# Reshaping a nanobody against an Enterobacter antitoxin

The target was an antitoxin from the Enterobacter cloacae complex, or possibly one domain of it.

Target sequence: MKSYITVHSCIIGSGNDFEIDYSSDCMHFEKRDKAIKHGLKNQGSDDFNVGVVDDGRLVSLDWMNEVVSSDPDELHKIELAIGLND

Starting nanobody: QVQLQESGGGLVQAGGSLRLSCAASGNISSYVRFGWYRQAPGKEREFVASINKVDYTDYADSVKGRFTISRDNAKNTVYLQMNSLKPEDTAVYYCAVRTRPPILGGDEFDYWGQGTQVTVSS

The target's site combined hydrophobic strand residues (I11, I20, W63, V68), a helix bearing L40 and Q43, and a loop leading to the acidic D47.

Every structure was computed, and every effect on binding was judged from a predicted interface, with nothing measured. Each step applied swaps to the reference, the best design so far. Numbering is sequential along each chain.

## Step 1: P102F and L104W

In CDR3, P102 touched target S9, I11, I20 and D47, and L104 touched target E74. With P102F and L104W, predicted binding weakened. No reliable pose emerged to explain why, and both swaps were dropped.

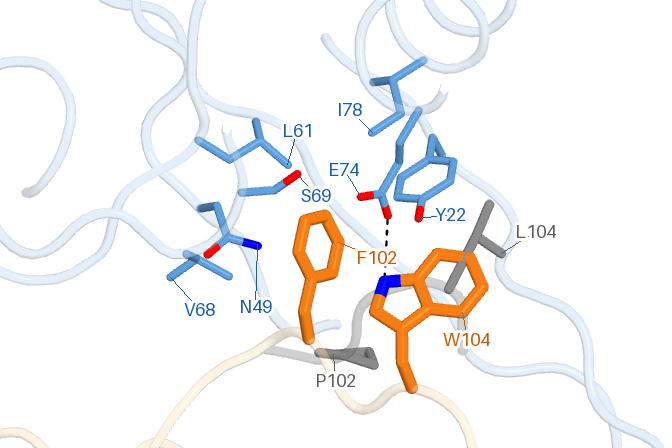
P102F and L104W, with old side chains gray, new ones orange, and target residues including Y22, V68 and E74 blue. The close-ups each come from a single predicted structure, whose polar contacts are dashed; the text counts only contacts that most of the models share.

## Step 2: P102L and E108Y

P102L replaced the same proline, while E108Y replaced a CDR3 glutamate that grazed target I11, S14, G15 and F18. The pair greatly improved predicted binding and entered the reference.

L102 made backbone hydrogen bonds to target S9 and D47 and touched I20, and both new side chains met target I11 and F18. Better coverage of this hydrophobic patch probably helped, though neither swap was tested alone.

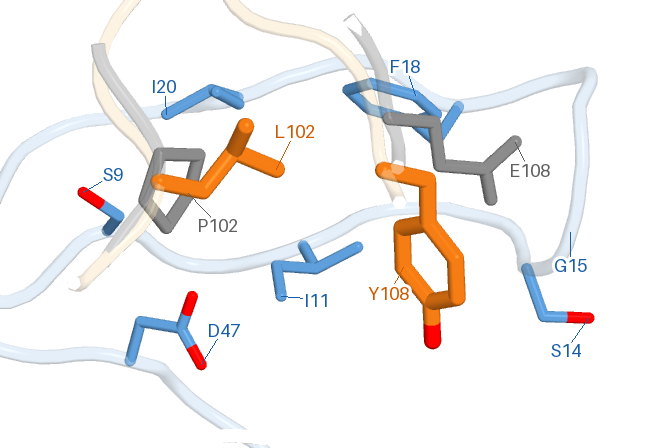
P102L and E108Y beside target S9, I11, F18 and D47.

## Step 3: S30N and K53I

S30 in CDR1 brushed target W63, and K53 in CDR2 lay against target L40 and W63. The variant's predicted affinity came out far ahead of the reference, and both swaps were kept.

N30 touched target M64 and made a backbone hydrogen bond to W63. I53 retained lysine's partners, plausibly suiting them better without the charge, but either swap could have driven the gain.

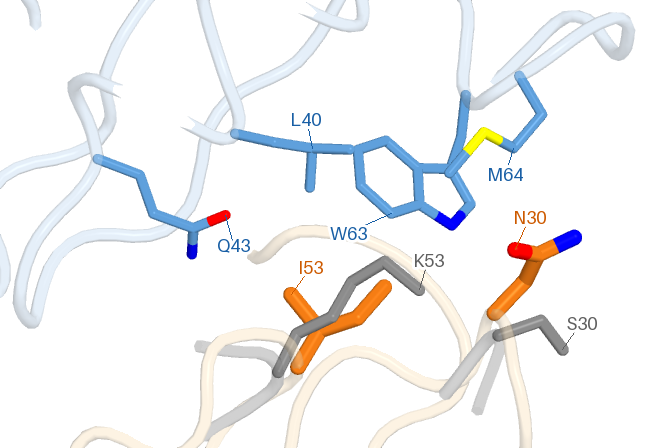
S30N and K53I beside target L40, W63 and M64.

## Step 4: R100G and L102P

In CDR3, R100 formed a salt bridge with target E66 and touched V68, while L102 covered the I11 patch. Modelled binding went down sharply, and the reference stood.

G100 had no stable contact, and P102 touched only target I20. Glycine may have loosened the loop, and proline cannot donate a backbone hydrogen bond.

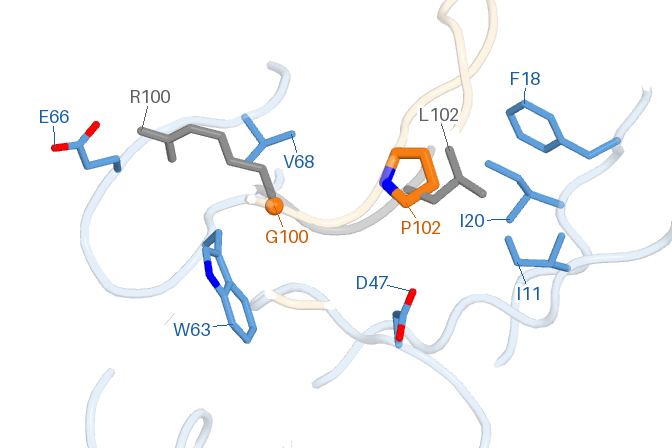
R100G and L102P near target I20, D47, E66 and V68.

## Step 5: V54A

V54 in CDR2 rested on target L40 and Q43. With V54A, predicted binding held about steady, and valine stayed. Alanine kept only the Q43 contact, suggesting that valine's contact with L40 contributed little.

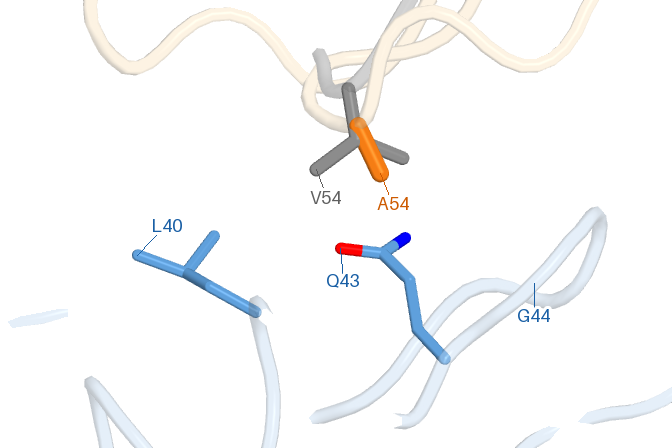
V54A beside target L40, Q43 and G44.

## Step 6: I53P and T99I

I53 sat against target L40 and W63, while T99 in CDR3 skimmed W63. The swaps greatly weakened predicted binding and were discarded. The complex could not be modelled confidently, so distortion of CDR2 by proline remained only a possibility.

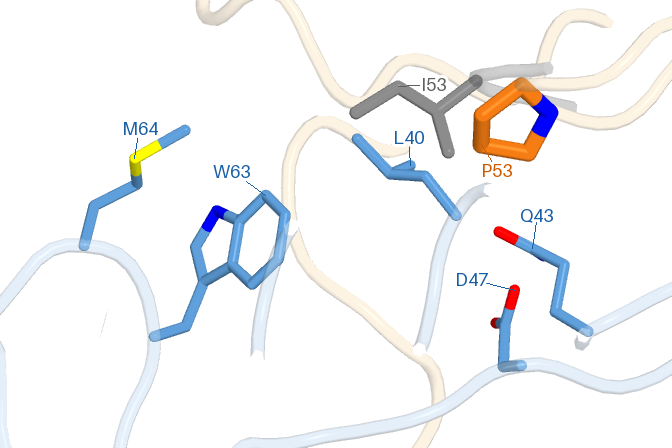
I53P near target L40, W63 and M64.

## Step 7: I53V

I53V shortened the side chain lying against target L40 and W63. Its computed affinity fell far behind the reference, so isoleucine stayed. Valine only grazed target L40, Q43 and W63, apparently too short to fill the space.

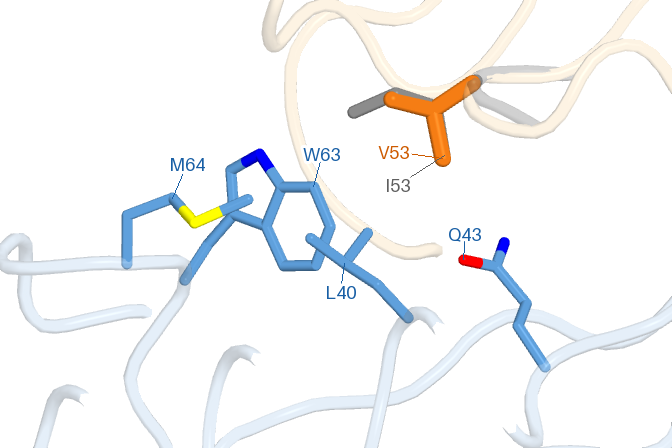
I53V beside target L40, Q43 and W63.

## Step 8: R33T and P101I

R33 in CDR1 formed a salt bridge with target D47, and P101 in CDR3 nestled against target D47, F48, N49 and W63. Predicted binding dropped steeply, and neither swap was kept. Without a dependable pose, lost charge pairing could not be distinguished from altered loop shape.

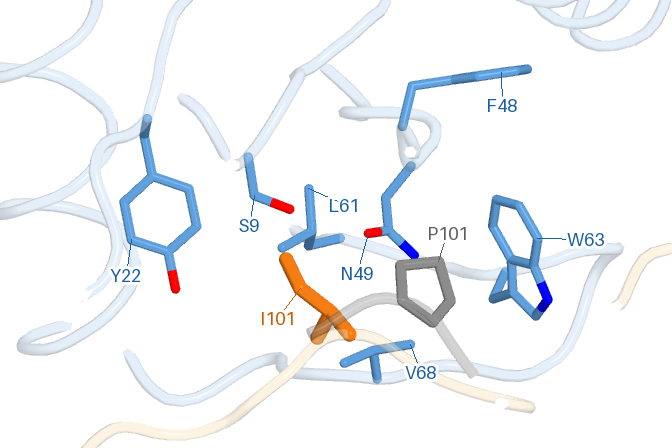
P101I near target F48, N49 and W63.

## Step 9: N52L

N52 in CDR2 hydrogen-bonded to the backbone of target G44. With N52L, predicted binding weakened greatly, and asparagine stayed. The variant's placement was uncertain, but leucine's side chain cannot make that bond, a plausible cause.

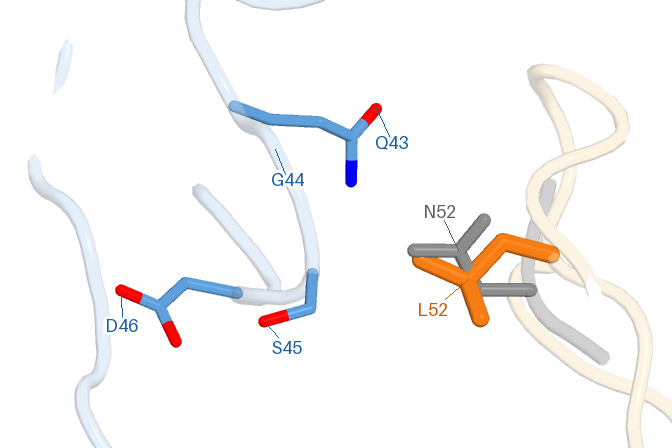
N52L beside target G44, S45 and D46.

## Step 10: I53F

I53F put an aromatic ring where isoleucine met target L40 and W63. It weakened modelled binding severely and was dropped. F53 touched target L40 and M64 but lost W63, and binder V54 lost L40. The ring probably fitted poorly and disturbed its neighbour.

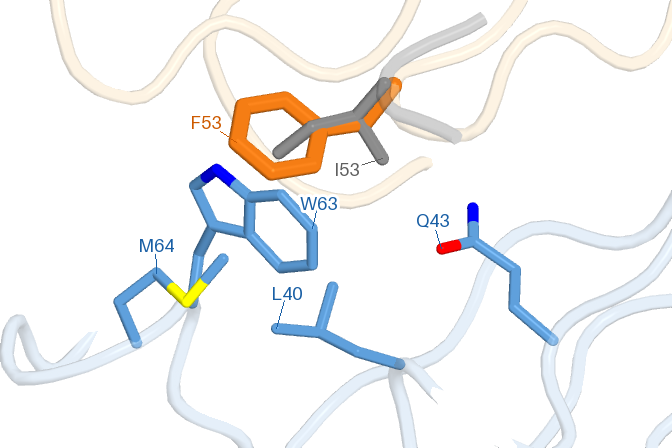
I53F beside target L40, W63 and M64.

## Step 11: R100S and I103V

R100 paired with target E66, and both it and I103 in CDR3 touched target V68. The variant's predicted affinity came out behind, leaving the reference unchanged. S100 contacted target W63 instead, and V103 made only glancing contacts, so reduced coverage of V68 may have contributed.

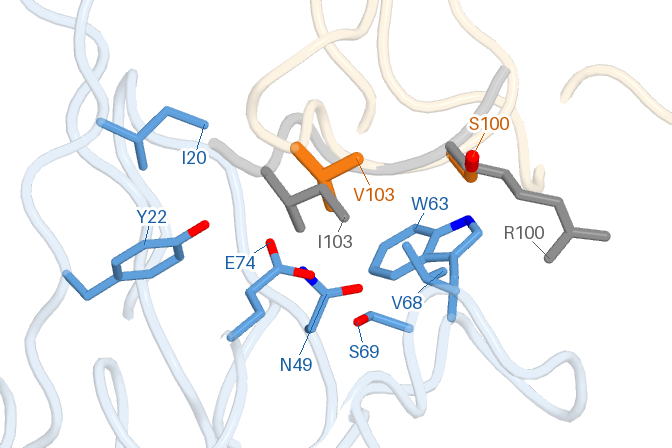
R100S and I103V near target Y22, W63 and V68.

## Step 12: V54I and D107V

V54 contacted target L40 and Q43, while D107 in CDR3 scarcely reached target F18. Predicted binding went up, and both swaps joined the reference.

I54 met target L40 and G44, and V107 met target N16, although binder R33 lost its salt bridge to D47. Extra nonpolar contact at either position could explain the gain.

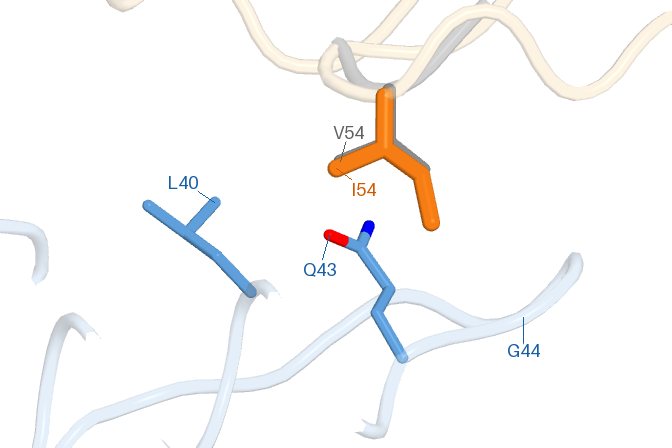
V54I beside target L40, Q43 and G44.

## Step 13: L104R

L104 now lay against target E19 and I20. With L104R, predicted binding improved, and the swap was carried forward.

Arginine touched target I20 and Y22, hydrogen-bonded to the I20 backbone, and bonded to Y22 through its own backbone. Binder L102 also regained target S9 and I20. A long side chain with a polar tip seemed to fasten CDR3 along this strand.

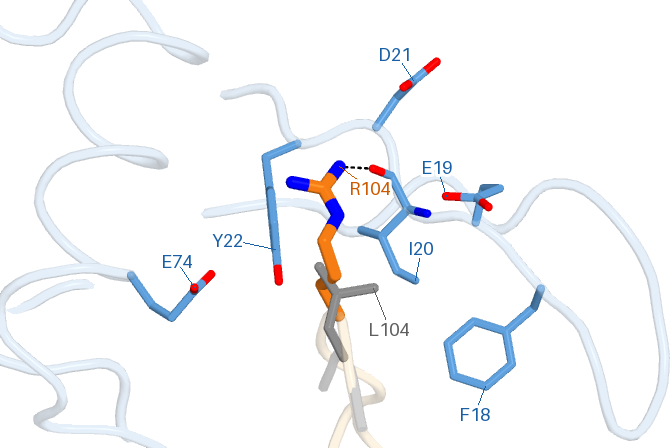
L104R beside target E19, I20 and Y22.

## Step 14: N30S and L102F

N30 contacted target W63 and M64, while L102 bonded to target S9 and D47 and covered I11, F18 and I20. The swaps greatly weakened predicted binding and were dropped.

S30 preserved asparagine's contacts, but F102 kept only I11 and D47. Binder R104 lost its hydrogen bonds to target I20 and Y22, and new salt bridges did not compensate. This suggested crowding by phenylalanine, though that swap was not isolated.

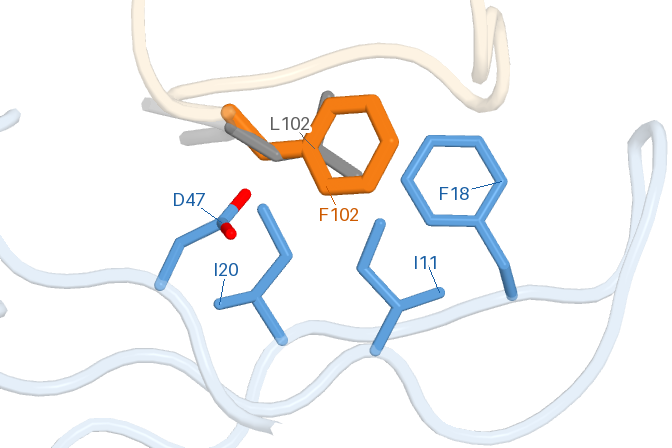
L102F beside target I11, F18, I20 and D47.

## Step 15: V32A and R98P

V32 in CDR1 touched target W63, and R98 in CDR3 formed a salt bridge with target D47. Expected affinity came out far behind the reference, which stood. No trustworthy pose was available to show whether lost packing, lost charge or backbone strain was responsible.

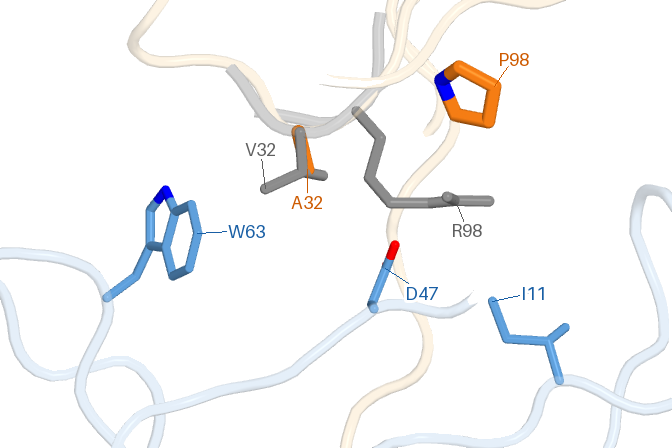
V32A and R98P laid onto the earlier design's pose, with target I11, D47 and W63.

## Step 16: V32I and I53L

V32 and I53 both touched target W63, with I53 also meeting L40. Computed binding went down sharply, and both swaps were rejected.

I32 added target D47, L53 kept the same partners, and binder I54 lost L40. These modest changes did not explain so large a drop.

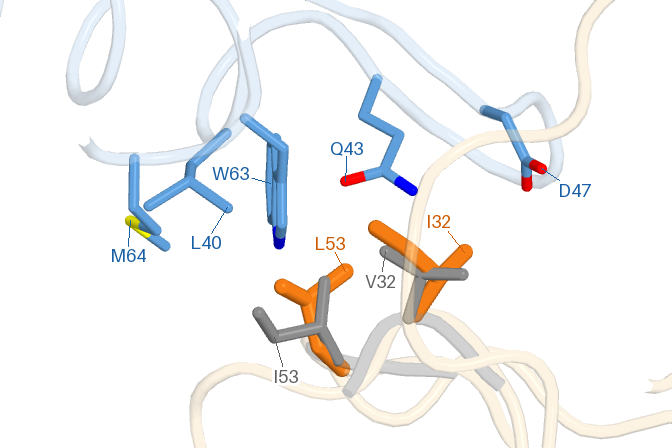
V32I and I53L near target L40, D47 and W63.

## Step 17: R104W and G106W

R104 bonded to target I20 and Y22, while G106 in CDR3 brushed target F18. With both tryptophans, predicted binding weakened greatly, and the reference was retained.

W104 touched target E19 and kept the backbone bond to Y22 but lost I20, while W106 reached target V68. Two bulky rings may have rearranged the loop.

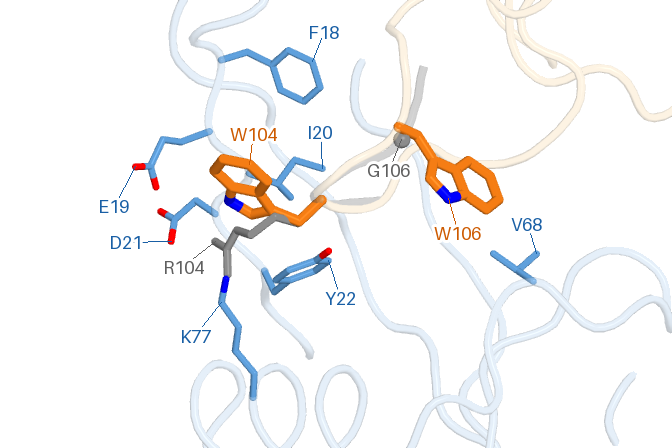
R104W and G106W near target E19, I20, Y22 and V68.

## The combined swaps

The best design came from step 13 and carried S30N, K53I, V54I, P102L, L104R, D107V and E108Y. Its interface was confidently modelled, and its predicted binding was far better than at the start.

Final nanobody: QVQLQESGGGLVQAGGSLRLSCAASGNISNYVRFGWYRQAPGKEREFVASINIIDYTDYADSVKGRFTISRDNAKNTVYLQMNSLKPEDTAVYYCAVRTRPLIRGGVYFDYWGQGTQVTVSS

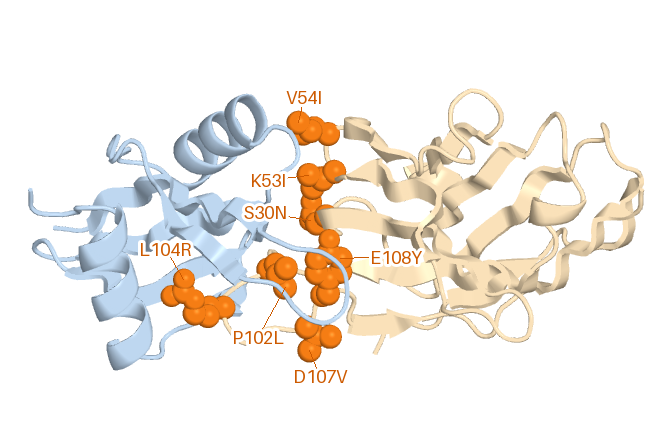
The final complex, with the target pale blue, the binder pale orange and changed side chains as orange spheres.

## What this target wants

Around target L40 and W63, the predictions favored closely fitted aliphatic side chains, especially binder I53, where valine and phenylalanine each did far worse. Binder N30, V32 and P101 also lined W63, while position 54 tolerated alanine. The target's G44 backbone favored the hydrogen bonding of binder N52, and target D47 paired with binder R98.

In CDR3, the predictions favored L102 and Y108 around target F18, R100 and I103 against target V68, and a long hydrogen-bond donor, R104, along target I20 and Y22.

They disfavored leucine at binder position 52. They also disfavored variants with aromatics at 102, 104 or 106, prolines at 53, 98 or 102, or a shortened R100, although those cautions all came from paired swaps.